Side-chain edits to a minibinder against a CHCH domain-containing protein

The target was a CHCH domain-containing protein from Endopterygota.

Target sequence: MTVSSNTGAEEEIEDPVERMLKKTGCIELHYQIQECIAEHQDWRKCQNEVKKFKECMDKHTKQQEQRH

Starting binder sequence: KNNMPTRADLPYRILEKAVRIWTKKAKKLGLEKQFIERVKESKEVRELFKKANKFRESGKVDWEEAMKILGKEVEALNRILKELKQ

Backbone model:
Amino acid sequence: MTVSSNTGAEEEIEDPVERMLKKTGCIELHYQIQECIAEHQDWRKCQNEVKKFKECMDKHTKQQEQRH
Amino acid sequence: KNNMPTRADLPYRILEKAVRIWTKKAKKLGLEKQFIERVKESKEVRELFKKANKFRESGKVDWEEAMKILGKEVEALNRILKELKQ
Repeated sequence: MTVSSNTGAEEEIEDPVERMLKKTGCIELHYQIQECIAEHQDWRKCQNEVKKFKECMDKHTKQQEQRH
Repeated sequence: KNNMPTRADLPYRILEKAVRIWTKKAKKLGLEKQFIERVKESKEVRELFKKANKFRESGKVDWEEAMKILGKEVEALNRILKELKQ
């Protein structure tokens, strides 16, 4: 039960990216980057948030790449 | 499993998600249409989307580059909204 159940998902949104981000938990980290940049107005000051999101996304993409 | 969008498409989709987030912020301020117009007119934002799209075309994603593109996009979106608020 997502907070945005009345936004994208209910309005016929079949956005696989949002669905995947919610399942992985990476969507929260994506929001944290947005909020950090809004506060500091400089993405380079938000490196911790960026690293957390990148690591989260890498985990899922590396699972796909590790099939040799 | 394989229900994810293509890996190469993710950098572009993440930029679209950021635009949606910032559009909702503008909507709360009554500036939704003006924000959308400014974003569509922004050459900076358009070029960032083109860069993210190149990952899809090449089939290879450099997530360090993708994150830099996202950061620059969000800075531009924030700047556009702040200018509209003034």

All structures and outcomes described here were computed from models of the binding interface, and none was measured.

1. The first design changed binder arginine 20 to leucine in helix 1, where the arginine had formed a salt bridge with target Asp15. The edit was predicted to be neutral, and the starting design remained the running best. Leu20 only grazed Asp15, which suggested that this salt bridge had contributed little.

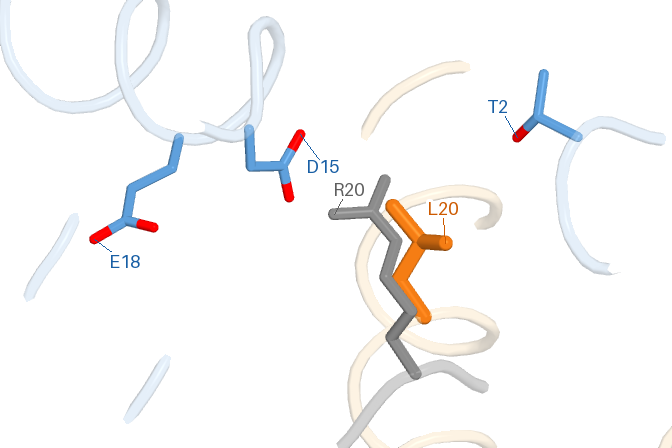
Arginine 20 (gray) to leucine (orange), with target Thr2, Asp15 and Glu18 in blue. Each close-up shows one of several predicted models, with close polar atoms joined by dashes; the text follows the consensus of the predictions, so the two can differ.

2. In helix 4, editing methionine 67 to arginine replaced a side chain that lay against target Val50, Phe53 and Lys54. The design underperformed in silico and was set aside. It could not be placed reliably on the target, so its contacts were unknown, but a charged group probably suited this largely nonpolar patch poorly.

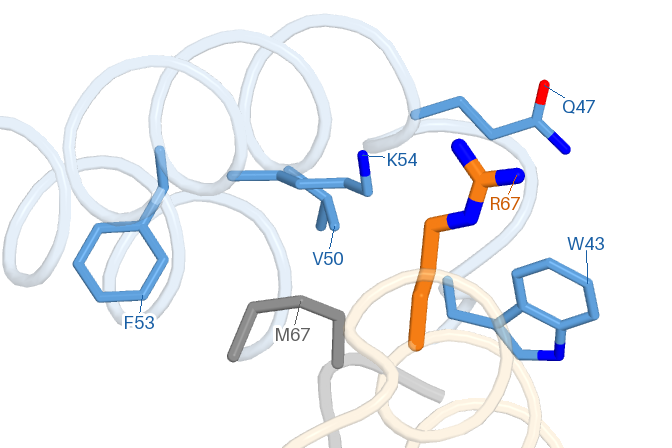
Methionine 67 to arginine, with target Trp43, Gln47, Val50, Phe53 and Lys54.

3. This design combined arginine 7 to leucine in helix 1 with leucine 70 to glutamate in helix 4. Arg7 had rested on target Thr61, while Leu70 had only brushed target His30, Ile33, Gln34 and Phe53. The pair came out ahead in the prediction and was carried forward. The binder shifted, with Leu7 meeting target His60 and Glu70 hydrogen bonding to target His30 and Gln34. Binder Asn78 gained a hydrogen bond to target Gln41, although helix 1 lost some packing. The new polar bonds plausibly helped, but this comparison could not separate the edits.

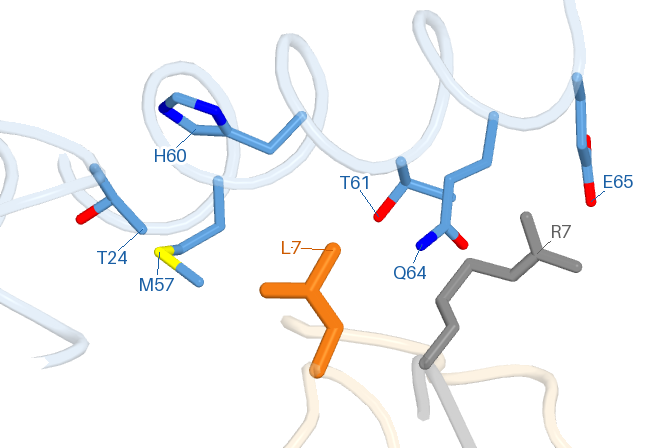
Arginine 7 to leucine, with target residues including Thr24, Met57, His60 and Thr61.

4. Arginine 13 to leucine altered a helix 1 residue that had leaned on target Val17. The design outperformed the running best in silico and replaced it. Leu13 made only glancing contact with target Val17 and Met20, so direct packing did not explain the gain. Removing a charge from beside these nonpolar residues may have helped.

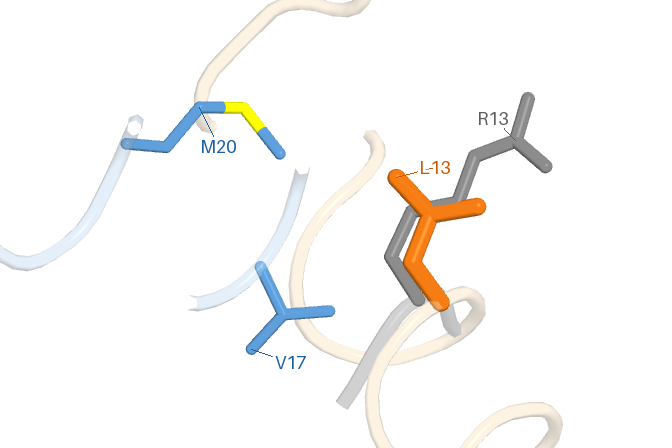
Arginine 13 to leucine, beside target Val17 and Met20.

5. The next edit, tryptophan 63 to isoleucine, replaced a helix 4 ring system that lay across target Phe53, Lys54 and Met57. The design came out far behind in the prediction and was dropped. No dependable bound arrangement emerged. A short, branched side chain presumably could not cover the same surface as the broad indole, despite being hydrophobic.

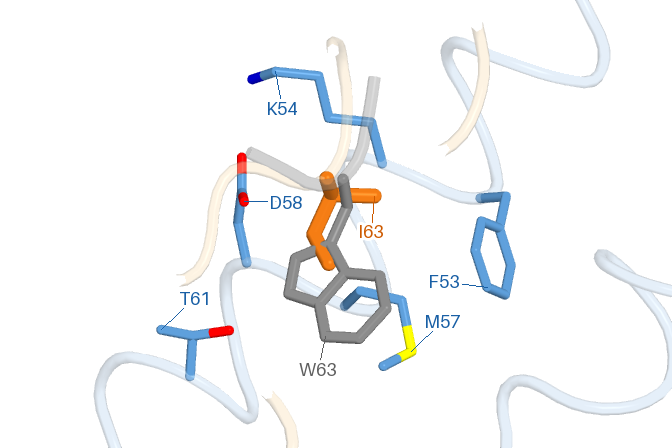
Tryptophan 63 to isoleucine, with target Phe53, Lys54, Met57, Asp58 and Thr61.

6. Lysine 17 to methionine removed a charge from helix 1. In the running best, the lysine had touched target Asp15 and Val17 and formed salt bridges with Asp15 and Glu18. The edit was predicted to be deleterious and was not kept. Met17 settled against target Glu18, Leu21 and His30, but this packing apparently did not make up for the lost charge pairing.

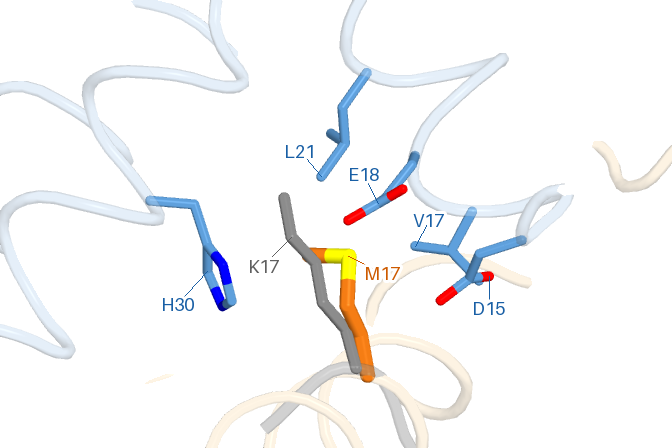
Lysine 17 to methionine, with the old binder laid onto the new pose, near target Asp15, Val17, Glu18, Leu21 and His30.

7. Tryptophan 63 to aspartate put a small acidic residue where the binder had contacted target Phe53, Lys54 and Met57. This design underperformed by a wide margin in silico, leaving the running best unchanged. Its position on the target was uncertain. As with isoleucine, loss of the large ring was the likely cause, perhaps compounded by the cost of burying a carboxylate.

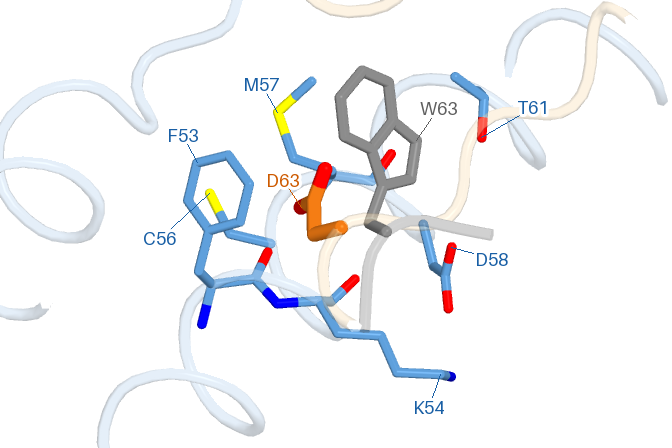
Tryptophan 63 to aspartate, with the variant laid onto the earlier pose, near target residues including Phe53, Lys54 and Met57.

8. Leucine 7 to glycine removed a binder side chain that by now sat against target Thr24. The prediction placed the design far behind, and Leu7 was retained. Gly7 had no consistent contact with the target, and binder Leu10 lost its packing against target Met20 and Leu21, despite new contacts elsewhere. Leucine probably helped seat this end of helix 1, both through its bulk and because it favors a helix more than glycine does.

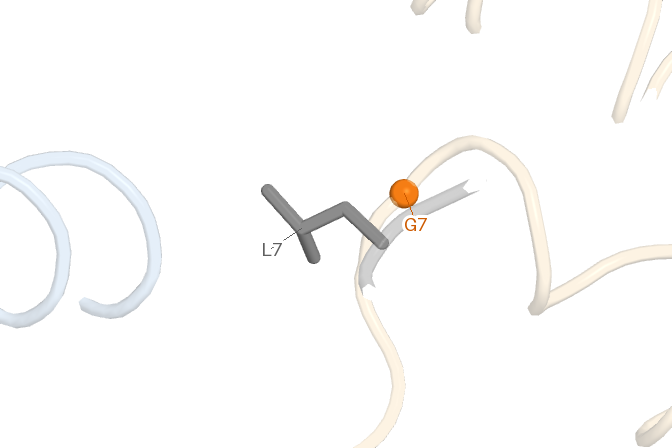
Leucine 7 to glycine, with the old binder laid onto the new pose and no target residue close enough to be drawn.

9. Lysine 17 to alanine was paired with lysine 68 to leucine. Lys17 had touched target Val17 and paired with target Asp15 and Glu18, while Lys68 in helix 4 had lain against target Trp43. Together the edits were predicted to be strongly deleterious, and neither was kept. Leu68 still met Trp43, but Ala17 retained only Val17. The binder shifted, and its Leu10 left target Val17, Met20 and Leu21 for Met57. Loss of the salt bridges would fit the result of design 6, although neither edit was isolated here.

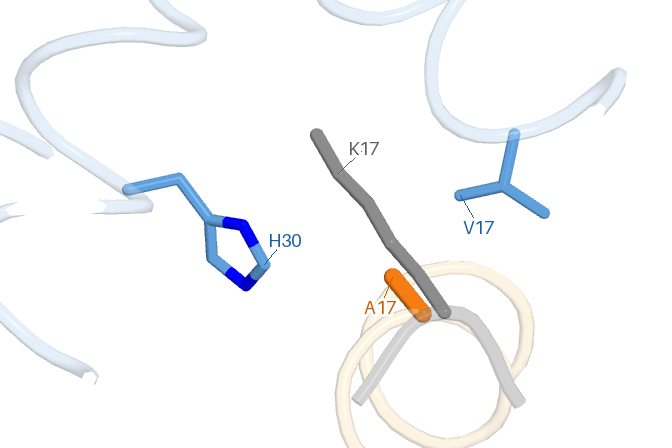
Lysine 17 to alanine, with the old binder laid onto the new pose, near target Val17 and His30.

10. Tryptophan 63 to isoleucine was then combined with methionine 67 to threonine. Trp63 had covered target Phe53, Lys54 and Met57, and Met67 had reached target His30, Ile33, Val50 and Phe53. The design fell far behind the running best in the prediction and was discarded. It yielded no trustworthy placement, plausibly because both side chains around Phe53 had shrunk. Since the isoleucine edit alone had caused a large loss, the effect of threonine remained unresolved.

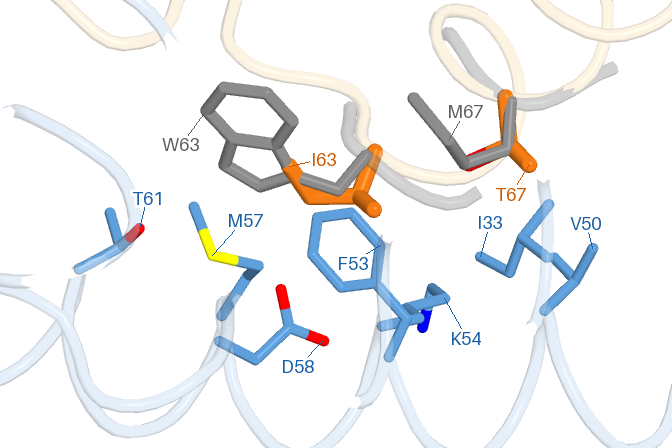
Tryptophan 63 to isoleucine and methionine 67 to threonine, with target residues including Ile33, Val50, Phe53, Lys54 and Met57.

11. Valine 74 to glutamate changed a helix 4 residue that had scarcely reached target Ile37. The design greatly outperformed the running best in silico and took its place. Glu74 packed against Ile37, presumably through the methylene groups of its longer side chain. Nearby, binder Glu70 gained packing against target His30, and binder Glu75 gained contact with target Gln41 and a hydrogen bond to the backbone of target Asp42. The benefit may therefore have come from closer seating of this whole stretch of helix.

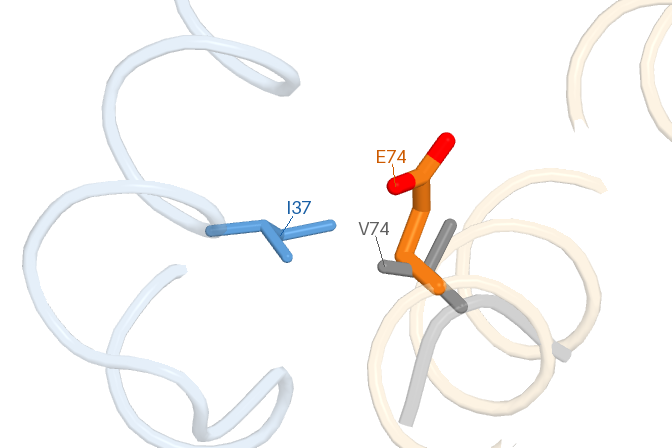
Valine 74 to glutamate, beside target Ile37.

12. Glutamate 70 to asparagine replaced the binder residue that lay against target His30 and hydrogen bonded to it and to Gln34. The edit was predicted to be strongly deleterious, so Glu70 stayed. Asn70 held no persistent target contact, and binder Glu75 lost the contacts it had just gained. The shorter, neutral amide probably could not span the gap. This result supported a real contribution from Glu70, which had first entered alongside another edit.

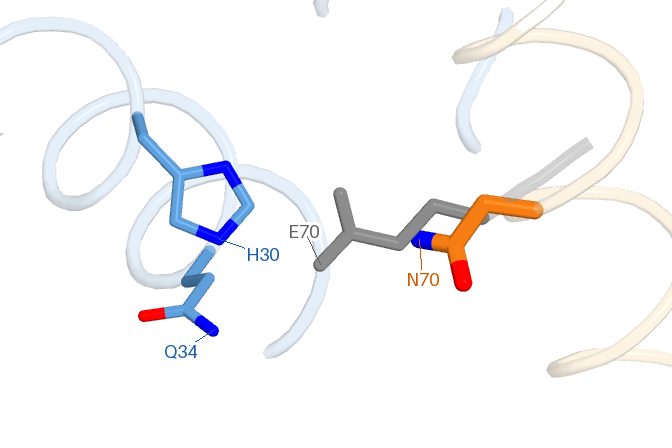
Glutamate 70 to asparagine, with target His30 and Gln34.

13. Lysine 72 to methionine altered a helix 4 side chain resting on target Trp43. The design came out about level in the prediction and was not adopted. Met72 kept that contact, while binder Asn78 lost its packing against target Gln41. An aliphatic chain seemed to serve here with or without a terminal charge.

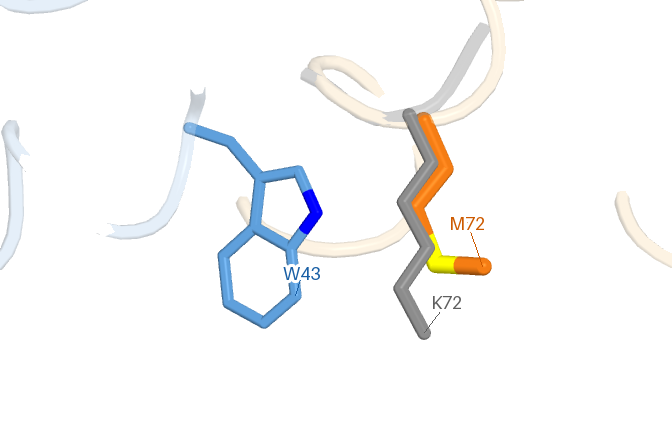
Lysine 72 to methionine, beside target Trp43.

14. Tryptophan 63 to lysine exchanged the binder's ring against target Phe53, Lys54 and Met57 for a long, flexible, positive side chain. In silico the design underperformed severely, and the running best stood. No bound position could be assigned with confidence. With nonpolar, acidic and basic replacements all far behind, the simplest inference was that this site needed the size and flat face of tryptophan.

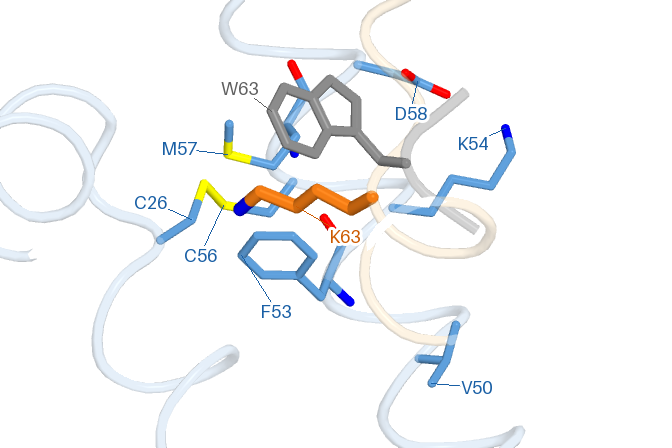
Tryptophan 63 to lysine, with the variant laid onto the earlier pose, near target residues including Val50, Phe53, Lys54 and Met57.

15. Glutamate 75 to aspartate shortened a helix 4 side chain while preserving its charge. Glu75 had contacted target Gln41 and Asp42 and hydrogen bonded to the backbone of Asp42 and Trp43, despite the like charge of Asp42. The design came out behind in the prediction and was not carried forward. Asp75 only skimmed target Gln41 and Trp43, and binder Asn78 lost its hydrogen bond and packing with Gln41. Glutamate's extra methylene was probably needed to reach the target backbone.

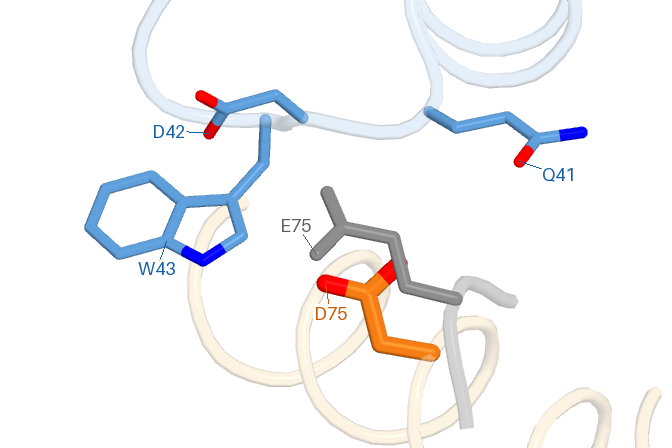
Glutamate 75 to aspartate, with target Gln41, Asp42 and Trp43.

16. Lysine 68 to methionine removed the charge from a binder residue lying against target Trp43. The edit was predicted to be neutral, and the lysine was kept. Met68 maintained the contact, suggesting that the hydrocarbon portion mattered more than the charge.

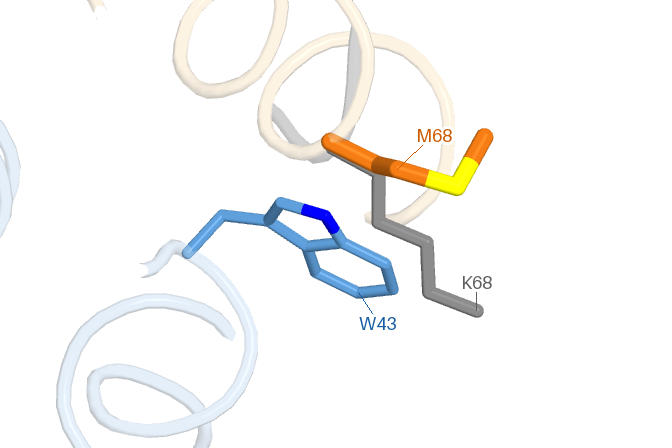
Lysine 68 to methionine, beside target Trp43.

The best design overall was design 11, which came out far ahead of the start in the prediction and had a confidently modelled interface. It carried arginine 7 to leucine, arginine 13 to leucine, leucine 70 to glutamate and valine 74 to glutamate.

Final binder sequence: KNNMPTLADLPYLILEKAVRIWTKKAKKLGLEKQFIERVKESKEVRELFKKANKFRESGKVDWEEAMKIEGKEEEALNRILKELKQ

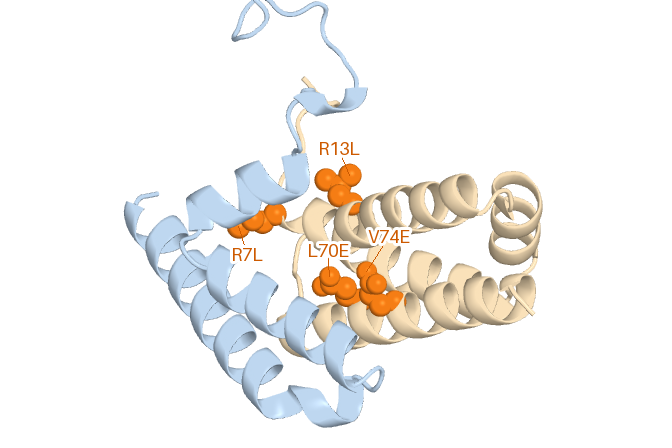
The whole final complex, with the target in pale blue, the binder in pale orange and the side chains that differ from the start as orange spheres.

Against this target, the predictions favored a binder whose helix 4 combined a hydrophobic anchor with long acidic side chains. The anchor consisted of a broad aromatic Trp63 and a flexible, nonpolar Met67, both around target Phe53. Further along, glutamate was preferred at position 70 to hydrogen bond with target His30 and Gln34, at 74 to reach target Ile37, and at 75 to reach the backbone of target Asp42 and Trp43. On helix 1, the predictions favored leucines at 7 and 13, near the contact of binder Leu10 with target Val17, Met20 and Leu21, and a positive Lys17 facing target Asp15.

Binder position 20 tolerated leucine, and positions 68 and 72 tolerated methionine, without predicted gain. The predictions argued against replacing Trp63, placing arginine at 67 or glycine at 7, removing the charge at 17, and shortening the glutamates at 70 or 75.